User: The target is a NUDIX hydrolase from the Burkholderia cepacia complex: MKERATVLCRRGDRILLVARLNARWALPGGKPRPGEPLRDAARRELLEETGLVCGHARHLFRIAGAHKLHHVFLADIAPDAIARPMNEIAHCAWIDAESLGSLNCSQPTPLIVELAFDWLRQPHLVPGVADLDVFAGIAA

The starting nanobody, numbered sequentially along its chain: EVQLVESGGGLVQAGGSLRLFCAASGFTVSSYTMAWLRQAPGKRREWVALISRGGYINYADSVKDRFTISRDNAKNTVSLQMNSLKPEDTAIYFCARFSISTRSLWGQGTQVTVSS

The predicted pose of the binder on its target:
């Protein structure tokens, strides 16, 4: 199964989403290059898609989608950095996480965001995300 | 006064079946991501199955094709059908609610013991 680095950029209760022209909203990310660690892929894809420079990418958890295993990283970015749509990305937006239900998002984006916010709200459970191992068998 | 109450745990022989129930009060289960997790003695708590508010379902690889999560909106419950049980399925099983805006809510857990 293909692996994907999936990037969460957070500003308070807002998260960064991207969309290709006429496509559903998704978290930034992509496949690693051959031999590339997933953490490095997370930082590279964020830069390529949005222009954001990531200082540190902390792995939170992994979750199976339809065809990919998503490794979810929290990106450490400067609080005043400006995201810009780059390459194949047509739109970037900082979205209130509570408003995801009103957006046309790709699966599994809303679930990833819900789990990540719950994980981040529980600072005493850092290894507890390992207890919340969302490895699902790949349905497709 | 929101709460989750698990039931249906017990002792079962290997190869047997058991159905767990999670009754929710103070909120509507279909508005949240609901999950089953488990913790065996001396091990980390692991997720087993979840159902998102949009109906997206995920299973841990270890239980795929043996366990089925479902939601009954009329009874405001989430259930876990467990078939082909193995001794390694022995654990305390927890029902949990996840939300972007509030802390996760957990039930008290129900013990499942699978004997050989």
């Amino acid at each position: 199964m293909k692996e994907r680095a999936t990037v969460l950029c957070r500003r308070g209760d807002r998260i960064l989403l991207v969309a290709r022209l006429n496509a559903r909203w998704a978290l930034p990310g992509g496949k690693p290059r051959p031999g590339e660690p997933l953490r490095d892929a997370a930082r590279r894809e964020l830069l390529e898609e949005t222009g954001l420079v990531c200082g540190h990418a902390r792995h939170l958890f992994r979750i199976a989608g339809a065809h990919k295993l998503h490794h979810v990283f929290l990106a450490d970015i400067a609080p005043d950095a400006i995201a810009r749509p780059m390459n194949e990305i047509a739109h970037c937006a900082w979205i209130d996480a509570e408003s995801l239900g009103s957006l046309n998002c790709s699966q599994p984006t809303p679930l990833i965001v819900e789990l990540a916010f719950d994980w981040l709200r529980q600072p005493h459970l850092v290894p507890g995300v390992a207890d919340l191992d969302v490895f699902a068998g790949i349905a497709a | 006064e929101v709460q989750l109450v698990e039931s249906g745990g017990g002792l079962v022989q290997a190869g047997g079946s058991l159905r767990l129930f999670c009754a929710a009060s103070g909120f509507t289960v279909s508005s949240y991501t609901m999950a089953w997790l488990r913790q065996a003695p001396g091990k980390r708590r692991e997720w087993v199955a979840l159902i998102s508010r949009g109906g997206y379902i995920n299973y841990a690889d270890s239980v795929k094709d043996r366990f089925t999560i479902s939601r009954d909106n009329a009874k405001n419950t989430v259930s876990l059908q467990m078939n082909s049980l193995k001794p390694e399925d022995t654990a305390i099983y927890f029902c949990a609610r996840f939300s972007i805006s509030t802390r996760s809510l957990w039930g008290q857990g129900t013990q499942v013991t699978v004997s050989s």

How does it sit?

Advisor: Its CDR3 lies against the target's helices, with Phe98 on target Leu115 and Asp118, and Ile100 among target Ala97, Glu98, Val113, Glu114 and Phe117. CDR2 covers target Leu111. Every structure and binding effect here is a computed prediction, not a measurement.

User: Is it a worse binder with Phe98→Arg and Ser101→Lys?

Advisor: Yes, it is predicted to bind worse. No reliable pose emerges, and these two CDR3 edits cannot be judged separately. The starting design remains the baseline.

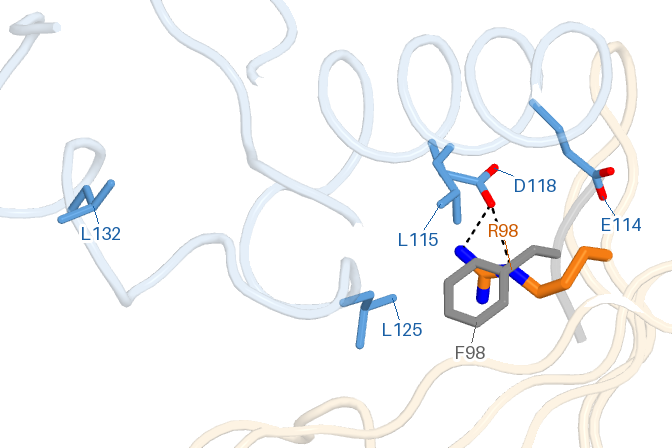
Phe98→Arg near target Leu115 and Asp118, with the old side chain gray, the new one orange and target residues blue. Throughout, dashed lines are the polar contacts of just the one model drawn; the text goes by what most predictions agree on, which may be fewer bonds.

User: True or false: Phe98→Val changes binding very little.

Advisor: False; predicted binding deteriorates. The variant has no dependable pose, perhaps because valine covers less of target Leu115 in this setting.

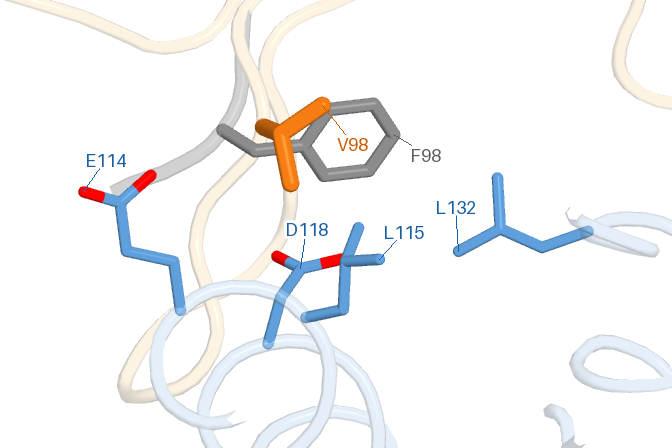
Phe98→Val laid onto the baseline pose, near target Leu115 and Asp118.

User: Which direction does binding move with Ile100→Gln?

Advisor: Downward, in the prediction. The placement becomes uncertain; a polar amide probably suits the patch around target Val113 and Phe117 poorly.

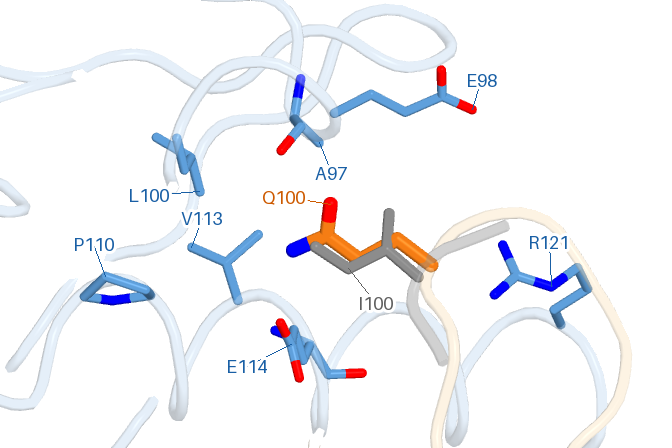
Ile100→Gln near target Ala97, Val113 and Glu114.

User: How do Asn58→Thr and Ser101→Lys alter the interaction?

Advisor: The modelled interaction is enhanced, making this the baseline. Ser101 hydrogen-bonded to target Glu98; lysine lies against it and forms a salt bridge. CDR2 position 58 only grazes the target either way. The charge pair is a plausible cause, though neither edit is isolated.

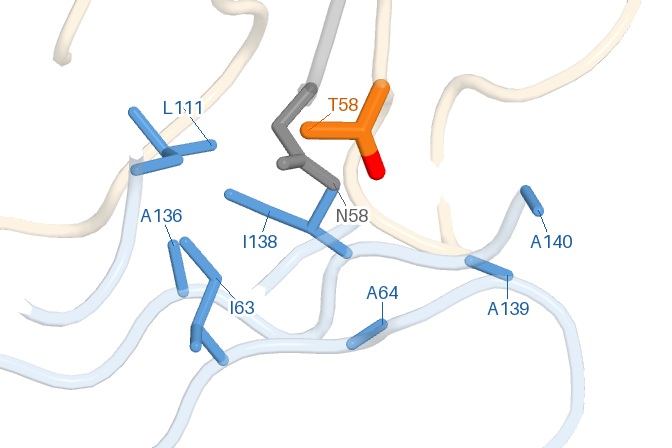
Asn58→Thr near target Ile63, Ala64 and Leu111.

User: Do Thr58→Ser and Lys101→Ser leave binding intact?

Advisor: No, they impair predicted binding. The salt bridge to target Glu98 disappears, Ser58 stays peripheral, and the pose shifts. A new hydrogen bond from binder Tyr56 to target Ala64's backbone apparently cannot compensate.

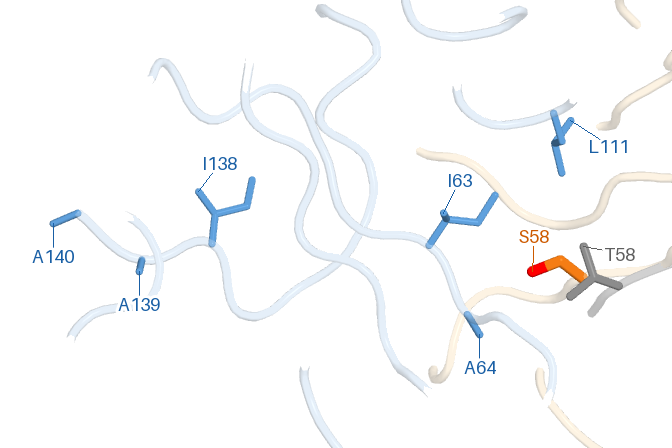
Thr58→Ser near target Ile63, Ala64 and Leu111.

User: Is it a worse binder after Leu50→Val?

Advisor: No, it is expected to bind better and becomes the baseline. In CDR2, Leu50 has been only brushing target Ile63, whereas valine rests on target Leu111. The shorter side chain may let the surfaces settle together.

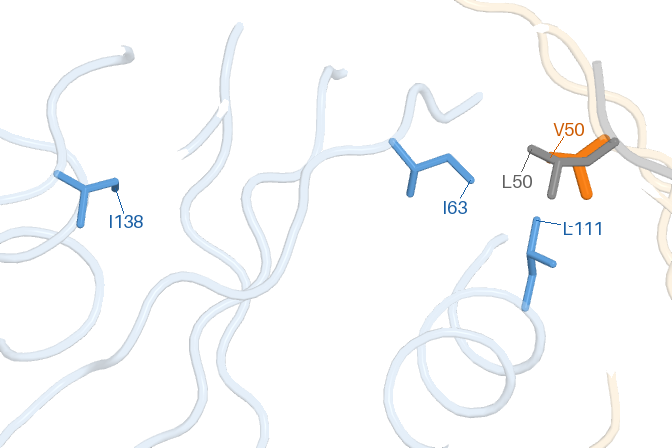
Leu50→Val near target Ile63 and Leu111.

User: True or false: Ile100→Asn changes binding very little.

Advisor: False; computed binding deteriorates sharply. Asparagine keeps the backbone hydrogen bond to target Arg121 and touches target Glu114 and Phe117, but loses Ala97, Glu98 and Val113. This site seems to need a nonpolar filling.

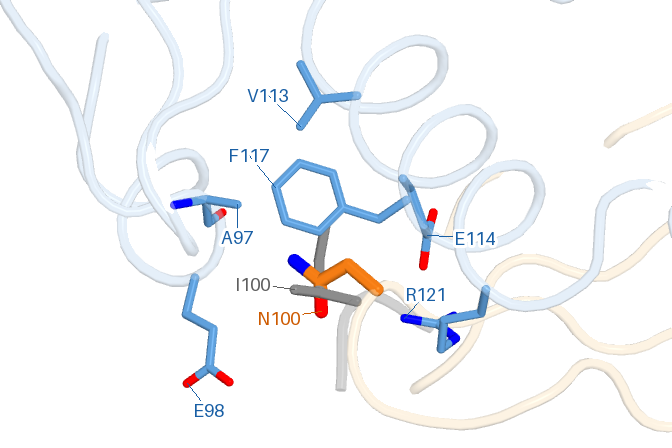
Ile100→Asn near target Val113, Glu114 and Phe117.

User: Which way does binding move with Ile100→Leu and Thr102→Glu?

Advisor: Upward, by prediction, and both edits join the baseline. Leucine keeps isoleucine's contacts and also reaches target Phe117. CDR3 position 102 bonds to target Arg121 through the backbone before and after. Better filling may explain the gain, but the edits come together.

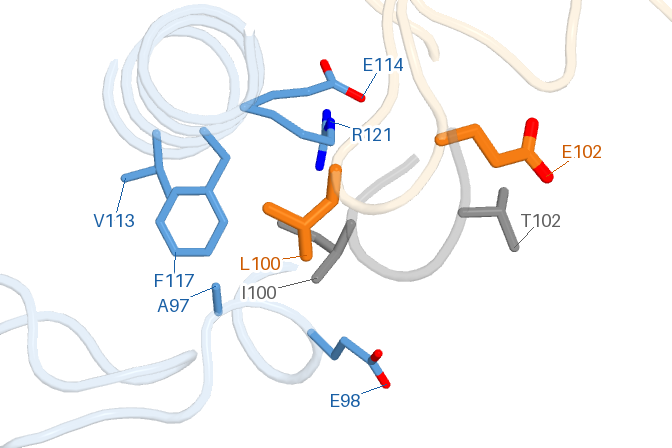
Ile100→Leu and Thr102→Glu near target Val113, Phe117 and Arg121.

User: How do Phe98→Trp and Leu100→Met alter the interaction?

Advisor: The predicted interaction is greatly diminished. Methionine keeps leucine's partners, while tryptophan trades target Val129 for Trp119 and adds a hydrogen bond to target Asp118. These contacts do not explain the loss.

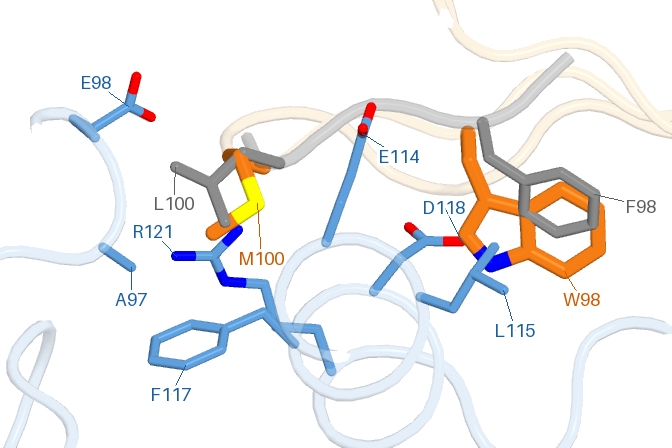
Phe98→Trp and Leu100→Met near target Leu115, Phe117 and Asp118.

User: Does Phe98→Val leave binding intact on this baseline?

Advisor: Yes, and it improves predicted binding, so it is kept. Valine retains target Leu115 and Asp118 and exchanges Val129 for Glu114. The pose shifts: framework Arg44 gains hydrogen bonds to target His59 and Leu60, while binder Tyr56 and Ser104 lose some contacts. The same edit hurt the starting design, so its effect appears to depend on the surrounding residues.

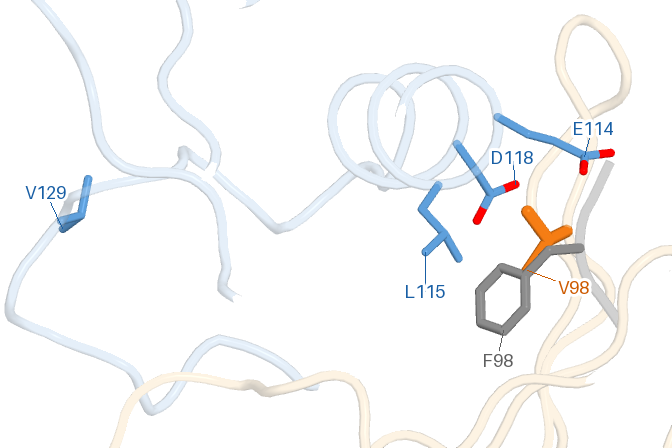
Phe98→Val near target Glu114, Leu115, Asp118 and Val129.

User: Is it a worse binder after Tyr59→Phe?

Advisor: No, it is predicted to bind about the same, and the baseline stands. Tyr59 in CDR2 skims target Ile63 and Ala64; phenylalanine makes a backbone-to-backbone hydrogen bond with Ala64. The hydroxyl seems dispensable.

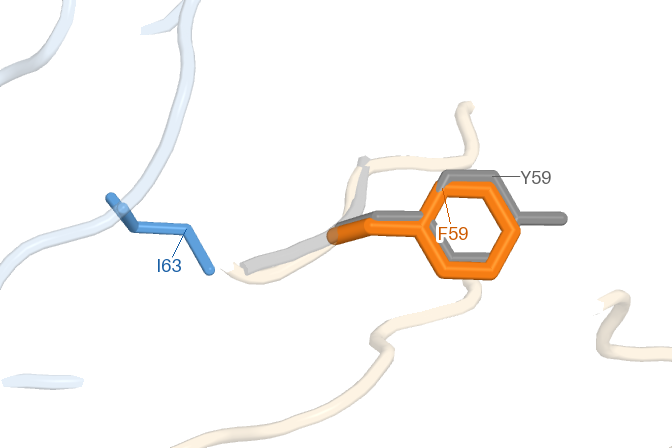
Tyr59→Phe near target Ile63.

User: True or false: Leu100→Gln changes binding very little.

Advisor: False; modelled binding deteriorates severely. No trustworthy pose remains, again suggesting that an amide cannot replace hydrocarbon against target Val113 and Phe117.

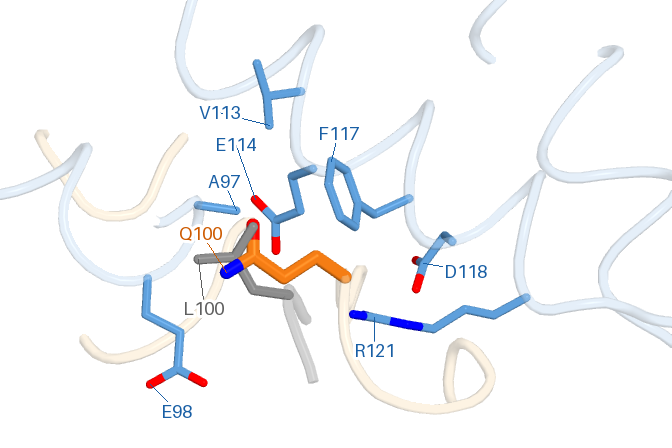
Leu100→Gln near target Val113, Glu114 and Phe117.

User: Which direction does binding move with Val50→Leu and Leu100→Val?

Advisor: Steeply downward, in the prediction. The edits disturb two nonpolar contacts, at target Leu111 and Leu115 and around target Phe117. Without a credible pose, either could be responsible.

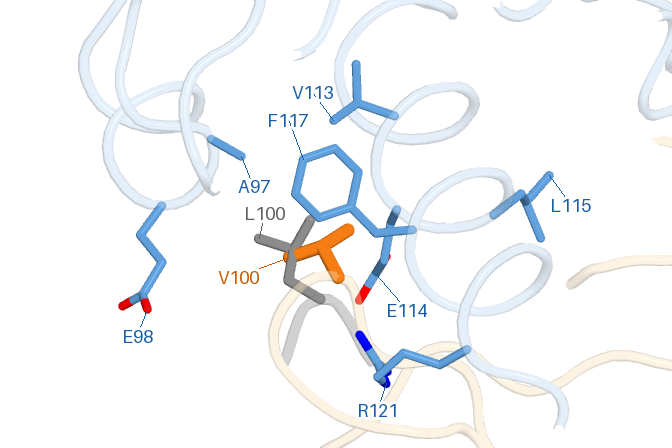
Leu100→Val laid onto the baseline pose, near target Val113 and Phe117.

User: How does Glu102→Leu alter the interaction?

Advisor: It leaves the computed interaction essentially unaltered, and Glu102 stays. Both residues hold target Arg121 through the backbone, so the side chain seems to matter little. That hints that Leu100 drove the earlier paired gain.

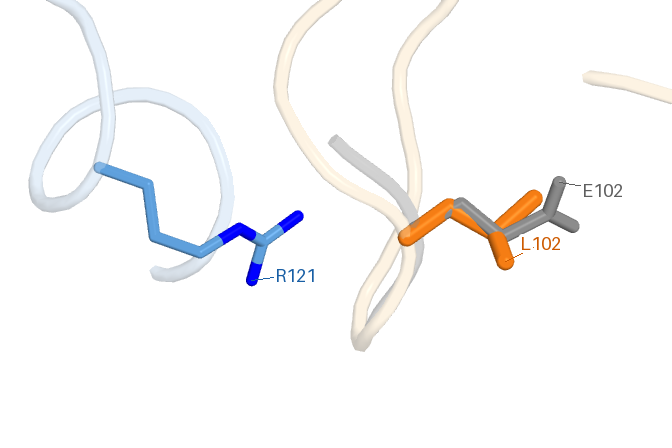
Glu102→Leu near target Arg121.

User: Do Arg97→Ala and Lys101→Pro leave binding intact?

Advisor: No, predicted binding is badly impaired, with no convincing pose. Arg97, at the base of CDR3, only grazes target Asp118 but may support the loop. Proline cannot form lysine's salt bridge to target Glu98, and it constrains the backbone. Their shares are unknown.

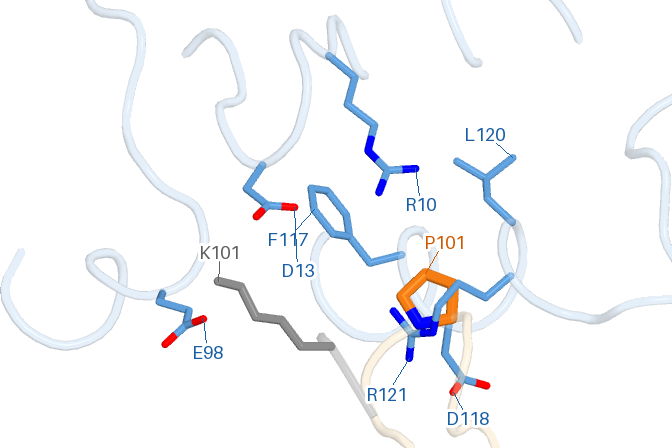
Lys101→Pro laid onto the baseline pose, near target Glu98 and Arg121.

User: Is it a worse binder after Val50→Leu alone?

Advisor: Yes, it is expected to bind far worse. Leucine keeps target Leu111 but swaps Leu115 for Phe135. The pose shifts and binder Arg44 loses its hydrogen bonds to target His59 and Leu60. The extra bulk probably obstructs close seating, and could suffice to explain the loss alongside Leu100→Val.

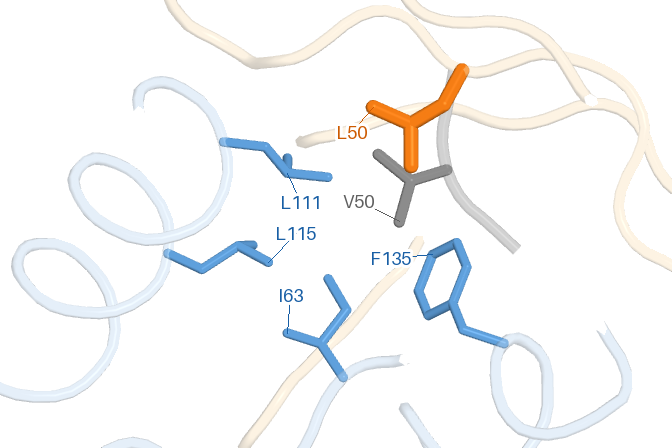
Val50→Leu near target Leu111, Leu115 and Phe135.

User: True or false: Tyr59→Phe with Leu100→Ala changes binding very little.

Advisor: False; predicted binding deteriorates greatly, leaving no reliable pose. Since Tyr59→Phe alone is neutral, alanine is the likely cause, being too small to span target Ala97, Val113 and Phe117.

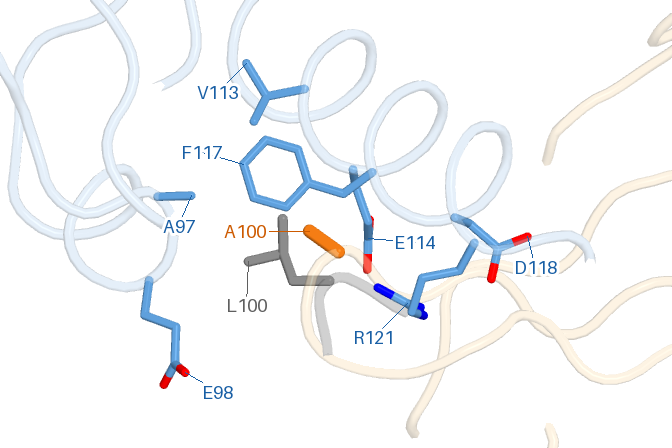
Leu100→Ala laid onto the baseline pose, near target Ala97, Val113 and Phe117.

User: Which direction does binding move with Ser104→Tyr?

Advisor: Far downward, as modelled, and the placement becomes uncertain. This CDR3 serine hydrogen-bonds to both the side chain and backbone of target Asp118. A bulky ring probably cannot fit that close arrangement.

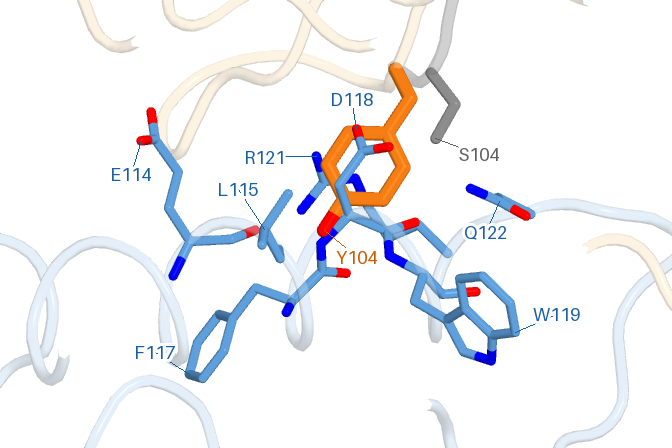
Ser104→Tyr laid onto the baseline pose, near target Asp118 and Gln122.

User: Which design is best overall?

Advisor: The baseline carrying Leu50→Val, Asn58→Thr, Phe98→Val, Ile100→Leu, Ser101→Lys and Thr102→Glu. It is predicted to bind far better than the start, with a confidently modelled interface.

Its sequence: EVQLVESGGGLVQAGGSLRLFCAASGFTVSSYTMAWLRQAPGKRREWVAVISRGGYITYADSVKDRFTISRDNAKNTVSLQMNSLKPEDTAIYFCARVSLKERSLWGQGTQVTVSS

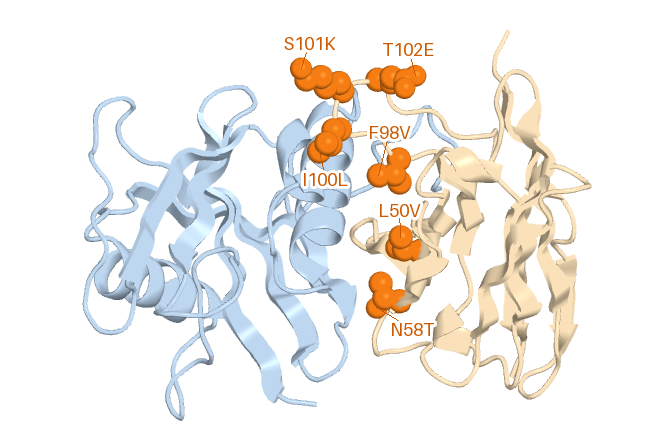
The whole final complex, target pale blue and binder pale orange, with side chains that differ from the start as orange spheres.

User: What does this target want from a binder?

Advisor: The predictions favor a snug nonpolar core: Leu100 against target Val113 and Phe117, compact Val50 on target Leu111 and Leu115, and, once the other edits are present, Val98 on target Leu115. Around it, they favor positively charged Lys101 beside target Glu98, small polar Ser104 at target Asp118, and a CDR3 backbone that bonds to target Arg121. Framework Arg44 and Trp47 extend the interface, though neither is varied. Positions 59 and 102 tolerate the swaps tried. The predictions disfavor amides or a very small side chain at 100, and extra bulk at 50 or 104.